The target is bacterial 8-oxo-dGTP diphosphatase.

Target sequence: MKVVKVTGAIIQNKNKFLICRRGPNEKASGYWEFPGGKLELNETLEDCMLRELKEELCIDGVLHSLYDNYSFKAKEVTYDLYFFRIKKYHGKLTKTVHDAIKWVELKDFDNYSFLPGDEPLITKLKKDDNI

Starting nanobody sequence: QVQLVESGGGLVQAGGSLRLSCAASGSSLNFFDVGWYRQAPGKERELVAAIVFKRTLKYADSVKGRFTISRDNAKNTVYLQMNSLKPEDTAVYYCNFKDVFLKVPEGGDDNYWGKGTPVTVSS

Predicted structure:
Amino acid sequence: MKVVKVTGAIIQNKNKFLICRRGPNEKASGYWEFPGGKLELNETLEDCMLRELKEELCIDGVLHSLYDNYSFKAKEVTYDLYFFRIKKYHGKLTKTVHDAIKWVELKDFDNYSFLPGDEPLITKLKKDDNI
Amino acid sequence: QVQLVESGGGLVQAGGSLRLSCAASGSSLNFFDVGWYRQAPGKERELVAAIVFKRTLKYADSVKGRFTISRDNAKNTVYLQMNSLKPEDTAVYYCNFKDVFLKVPEGGDDNYWGKGTPVTVSS
């Protein structure tokens, strides 16, 4: 059974969360997501999260905590998704592969079509009284 | 393995109606943008109707107002209701599922196609 581990970043400023729209050259182009990517050989999940923030957004992030982790089985692959809260970051947010980035309140998320794989996270965020 | 099986095609007189079905197995409809394409002899395959971004409906101009795409997630099935059929609608109709579930594909093709169901509209 093949396992693919994927990280995603929860970047929050007050009541707004950073969401990113997948660009025209990406799978599922036009869908919105929490930025991140696939775990690479010989790196930790934390290293993967920080690397993806640098690659996709040009920022150096500081991790707070693992917020959510869930899995899906598709075909013969298990996808393990890991979502980290980002404590703070240094650098100017600069999109590299996304064609839009936005700061959006949870109550407005219904105006955006997210990757189906990110929907369980959104459901948890909307129910979280401490967020 | 995702598999798509179309049904409901056939011969119909102009002005008639048909309902095409596409039953999916091996994965949930929720993981896909879904659509119907058609290919007439000697022509390229063209989009007929699609549901993208969960609920955004797209239609070819030539079928708008006459065809309706829908889906039933409980039956894992996509439908194309074709009304007011014209001889120009004669084609093989293909169901298409495009994987949009995760940013990271398993590898291979993101598109799944059925074998097609022929539709002939006589004058």

All structures and binding outcomes here are computational estimates, and none has been measured.

## Round 1

The binder changes from L to F at position 102 and P to S at position 105. L102 rests against target Y79 and L81, with a backbone hydrogen bond to target K27, which P105 also contacts. Taken together, the mutations appear to favor predicted binding strongly, and the variant becomes the current lead.

F102 keeps the bond and meets target V6, F72, L81 and G117, while S105 stays against K27. Fuller hydrophobic contact or a loop freed from proline could explain the gain.

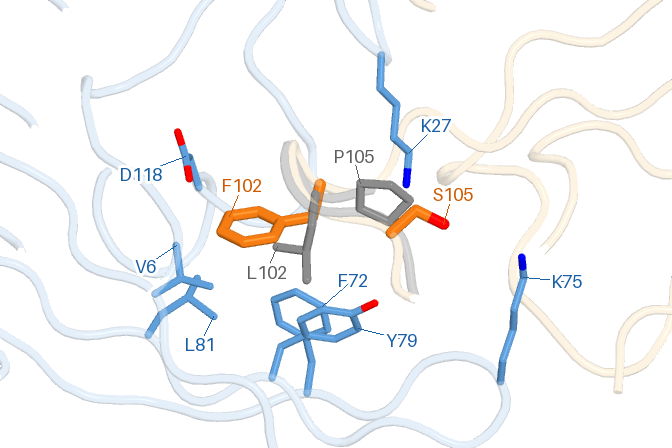
L to F at position 102 and P to S at position 105 near target V6, K27, F72 and L81, with old side chains gray, new ones orange and target residues blue. Each close-up shows one of several predicted models, with close polar atoms joined by dashes; the text follows the consensus of the predictions, so the two can differ.

## Round 2

The mutations are K to R at position 103 and V to T at position 104. K103 forms a salt bridge with target E33, bonds to the F34 backbone and touches L115; V104 contacts target K38 and Y79. Checked in silico, the pair looks like a wash, and the lead stands.

R103 retains both polar links but approaches target R22, while T104 loses the Y79 contact. New backbone bonds to target R22 and K27 may offset repulsion between the arginines.

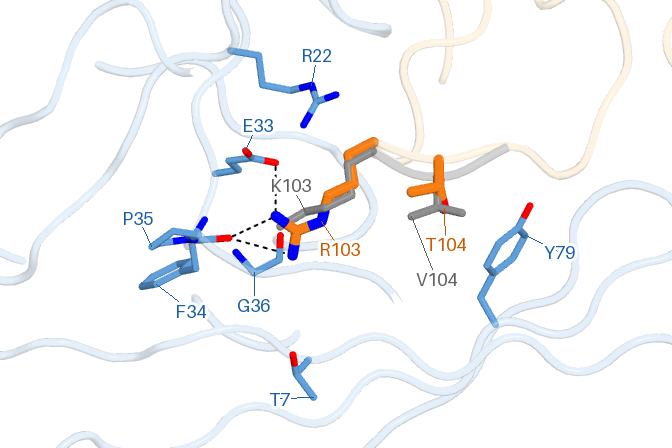
K to R at position 103 and V to T at position 104, near target R22, E33, F34 and Y79.

## Round 3

This round tests F to G at position 53 and F to L at position 101. F53 lies against target G30 and Y31, and F101 against target F72, P116 and G117. As a result of the pair, predicted affinity is lost, and neither mutation is kept.

G53 gives up the ring's packing and a backbone bond to target S113. L101 still meets F72 and P116, so the glycine seems the likelier cause.

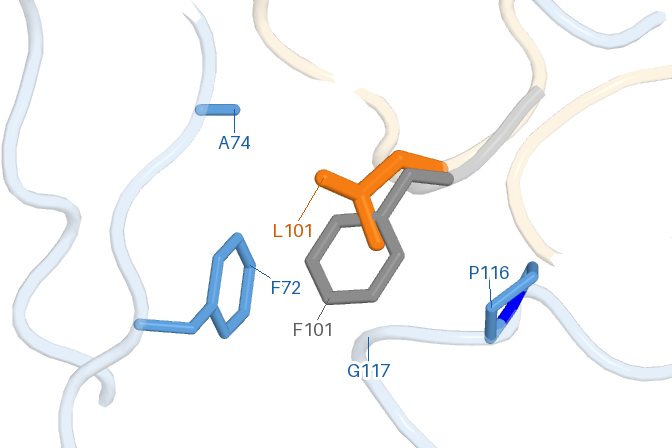
F to L at position 101, near target F72, P116 and G117.

## Round 4

D to N at position 33 accompanies S to R at position 105. D33 touches and hydrogen-bonds to target Y31, and S105 contacts target K27. It would seem that the pair leaves predicted affinity far lower, so the lead is unchanged.

The variant cannot be placed reliably on the target, leaving no contacts to explain this. Losing the acid or bringing arginine near K27 could each be costly.

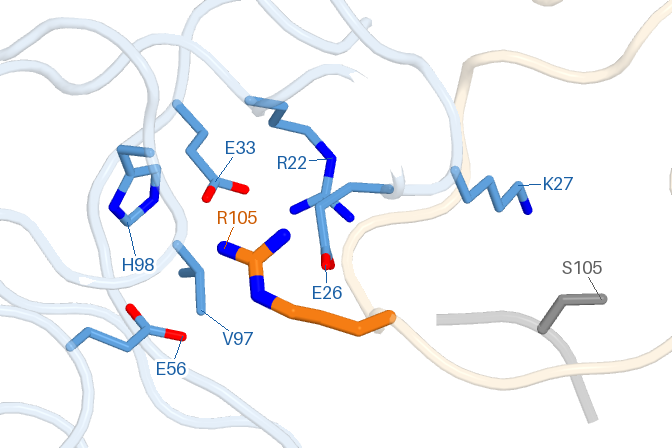
S to R at position 105, laid onto the earlier design's pose near target R22, E26 and K27.

## Round 5

The mutations are F to Y at position 31 and F to L at position 101. Both phenylalanines touch target P116, and F101 also meets target F72 and G117. Taken as a pair, they appear to favor binding in the model, and this variant becomes the current lead.

Binder Y31 stays on P116. L101 loses its packing with G117 but keeps their backbone hydrogen bond. The contacts do not explain the gain.

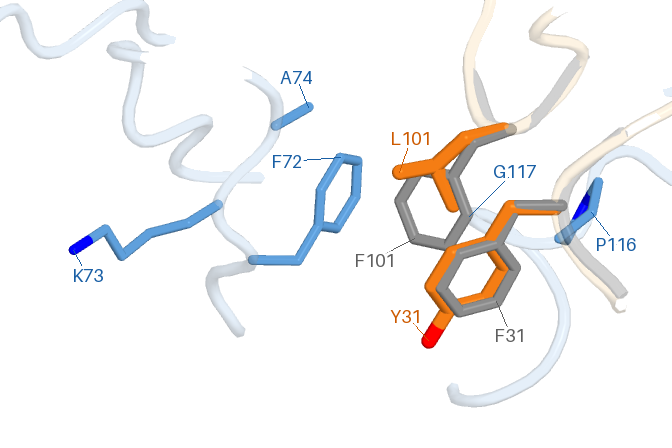
F to Y at position 31 and F to L at position 101, near target F72, P116 and G117.

## Round 6

F to I at position 53 comes with E to D at position 106. In the current lead, F53 covers target S29, G30 and Y31. E106 forms salt bridges with target K2 and K38 and lies along V4, V77 and Y79. Checked in silico, the variant looks like a downgrade and is set aside.

D106 retains only V77, suggesting that the shorter acid cannot reach the lysines. I53 also loses S29 and the backbone bonds to target Y31 and S113.

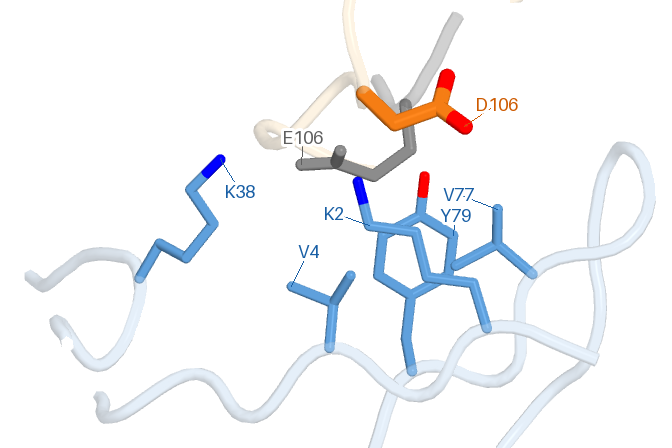
E to D at position 106, near target K2, K38, V77 and Y79.

## Round 7

This round tests F to L at position 53 and V to A at position 104. F53 contacts target S29, G30 and Y31, and V104 contacts target K38 and Y79. As a result of these changes, predicted affinity is neither gained nor lost to any clear degree, and the lead stays.

Unlike isoleucine, L53 preserves the backbone bonds to target Y31 and S113. A104 still reaches K38 and Y79, so smaller side chains may suffice while these interactions survive.

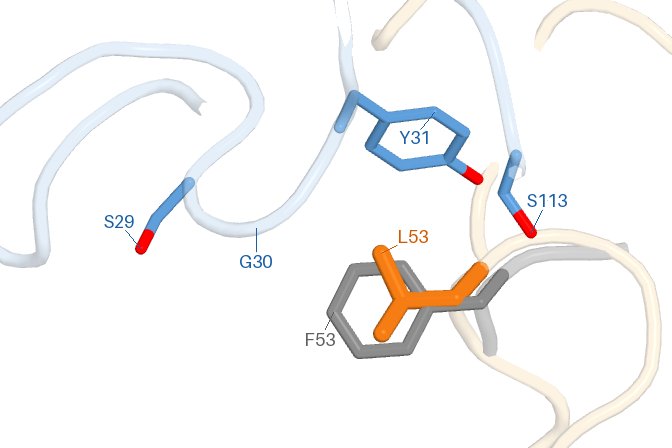
F to L at position 53, near target S29, G30, Y31 and S113.

## Round 8

The binder changes from N to Q at position 30 and L to G at position 101. N30 only grazes target P116, whereas L101 sits against target F72 and P116. It would seem that this leaves modelled affinity lower, and the variant is dropped.

Q30 remains peripheral. G101 keeps the backbone bond to target G117 but loses the hydrophobic packing, a plausible cause along with added loop flexibility.

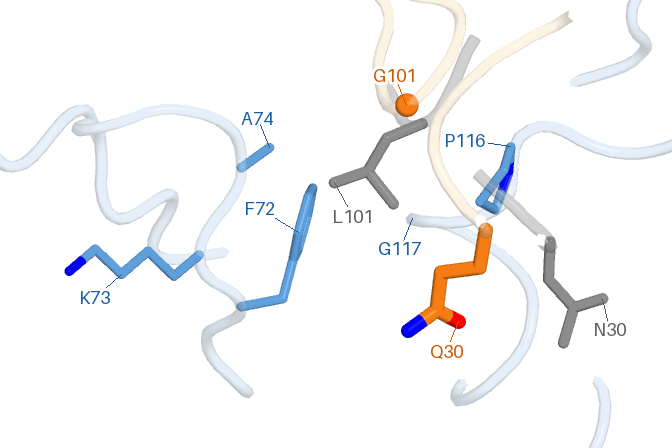
L to G at position 101 and N to Q at position 30, near target F72, P116 and G117.

## Round 9

D to Q at position 33 is paired with F to L at position 53. Both original residues touch and hydrogen-bond to target Y31. Taken together, the mutations appear to disfavor predicted binding strongly, and the lead holds.

Q33 still bonds to that tyrosine, but the pose shifts: L53 moves to target P116 and E119, and binder K54 loses its salt bridge with E119. Since L53 is tolerated in round 7, the longer, neutral Q33 is the likelier cause.

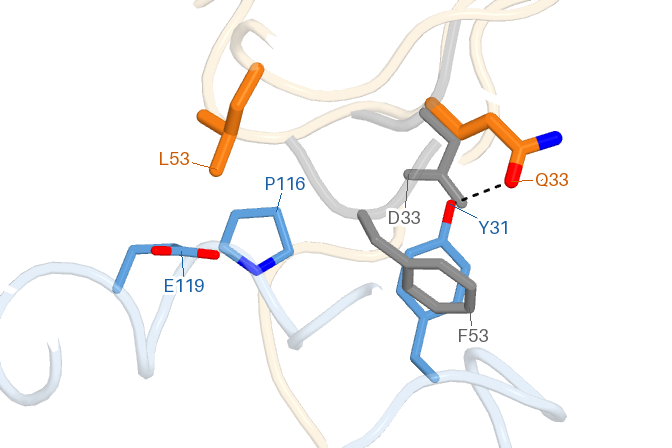
F to L at position 53 and D to Q at position 33 near target Y31, P116 and E119, with the old binder laid onto the new pose.

## Round 10

The mutations are L to F at position 101 and G to N at position 107. L101 contacts target F72 and P116, and G107 makes a backbone bond to target K75. Checked in silico, the pair looks like a step down and is not kept.

F101 regains packing with target G117, and N107 adds packing with K75, neither of which explains a loss. Binder K103 now lies near target R22, so repulsion may contribute.

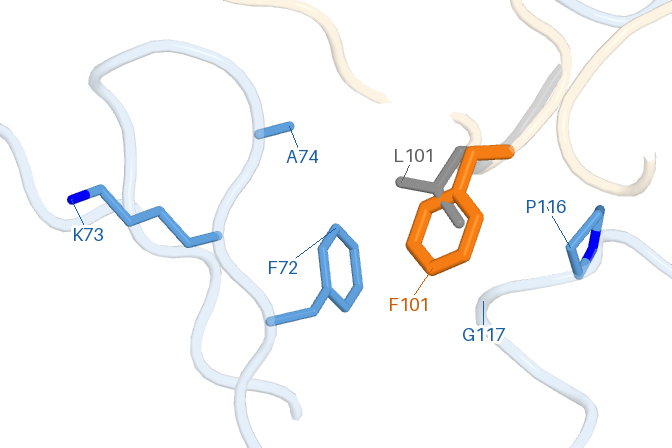
L to F at position 101, near target F72, P116 and G117.

## Round 11

This round tests E to A at position 106 and G to Q at position 108. E106 pairs with target K2 and K38, while G108 just brushes target K75. As a result of the mutations, computed affinity falls, and the lead remains.

A106 keeps target V77 and a backbone bond to Y79 but cannot form salt bridges. With Q108 still marginal, losing the lysine pairings probably matters most, as round 6 also suggests.

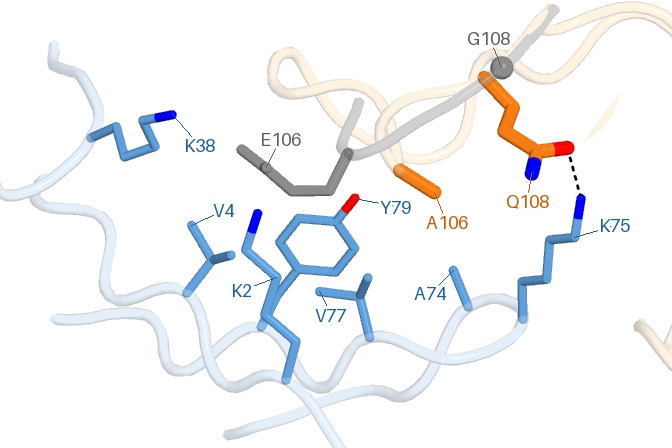
E to A at position 106 and G to Q at position 108, near target K2, K38, K75 and V77.

## Round 12

K to D at position 103 accompanies G to A at position 107. K103 engages target E33, F34 and L115, and G107 bonds to target K75. It would seem that the pair leaves expected affinity far lower, and it is discarded.

The model yields no dependable arrangement. An acid facing E33 would plausibly turn attraction into repulsion, though alanine may also restrict the loop.

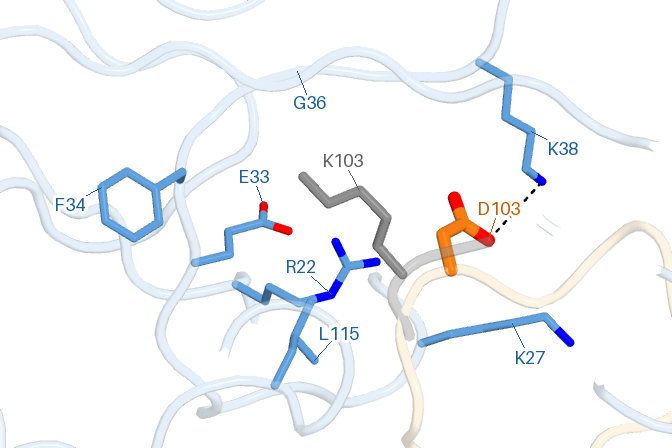
K to D at position 103, near target R22, E33, F34 and L115.

## Round 13

The binder changes from V to A at position 100 and E to D at position 106. V100 rests on target A28 and Y31, and E106 bridges target K2 and K38. Taken jointly, the mutations appear to weigh heavily against predicted binding, and the lead is retained.

The complex is too uncertain to assign contacts. Shortening both side chains may sacrifice hydrophobic packing and charge pairing at once.

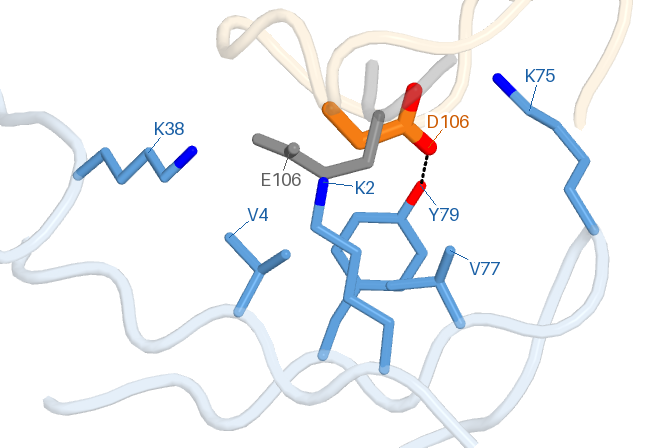
E to D at position 106, near target K2, V4, K38 and Y79.

## Round 14

The mutations are F to L at position 102 and S to T at position 105. F102 contacts target V6, F72, L81 and G117, and S105 touches target K27. Checked in silico, the variant looks like an upgrade and becomes the current lead.

L102 sits among target F72, Y79 and L81, and T105 stays on K27. Binder D99 gains a backbone bond to K27, and binder V100 reaches target P116. The loop may settle better overall, although neither mutation is isolated.

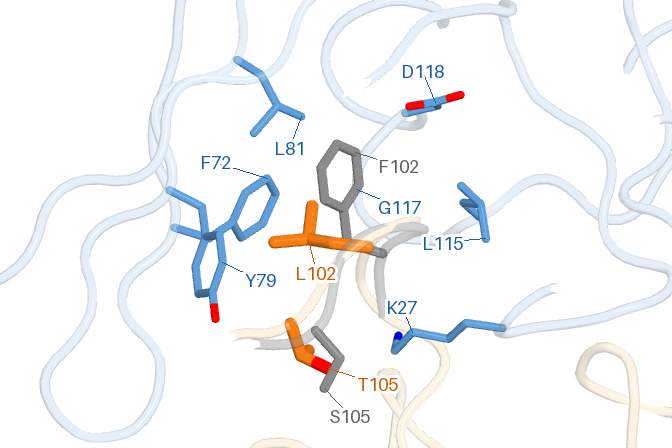
F to L at position 102 and S to T at position 105, near target K27, F72, Y79 and L81.

## Round 15

L to F at position 102 comes with V to L at position 104. L102 contacts target F72, Y79 and L81, and V104 also meets Y79. As a result of the pair, much predicted affinity is lost, and the lead stands.

F102 adds target V6 and L104 adds target K38, but the new D99 and V100 interactions disappear, and binder K103 nears target R22. Since F102 features in earlier leads, crowding by larger neighbors is more plausible than intolerance of the ring itself.

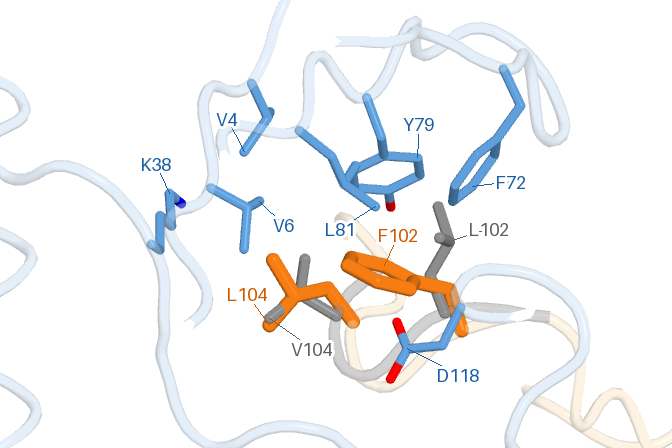
L to F at position 102 and V to L at position 104, near target V6, K38, F72 and Y79.

## Resulting design

The best design is that of round 14, predicted to bind far better than the start. Its net mutations are F to Y at position 31, F to L at position 101 and P to T at position 105.

Final sequence: QVQLVESGGGLVQAGGSLRLSCAASGSSLNYFDVGWYRQAPGKERELVAAIVFKRTLKYADSVKGRFTISRDNAKNTVYLQMNSLKPEDTAVYYCNFKDVLLKVTEGGDDNYWGKGTPVTVSS

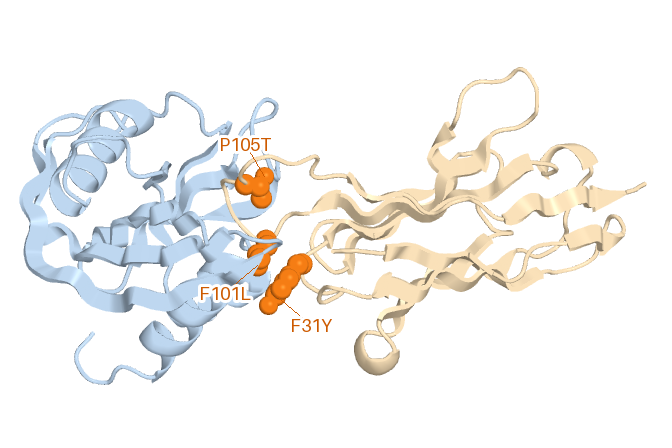
The whole final complex, with the target pale blue, the binder pale orange and side chains that differ from the start as orange spheres.

The predictions favor an interface carried mainly by CDR3, combining hydrophobic packing with matched charges. Binder V100 covers target A28, Y31 and P116, while leucines at 101 and 102 cover target F72, Y79, L81 and P116. Position 103 favors a positive side chain facing target E33, and position 106 a glutamate long enough to reach target K2 and K38. Target K27 is met by binder D99 and a small polar residue at 105.

Outside CDR3, the predictions favor aspartate at 33 and phenylalanine or leucine at 53, both against target Y31. They argue against glycine at 53 or 101, amides at 33, an acid at 103, shorter residues at 106, and possibly bulky ones at 104 or 105. Because every round pairs mutations, these preferences for single positions remain inferences.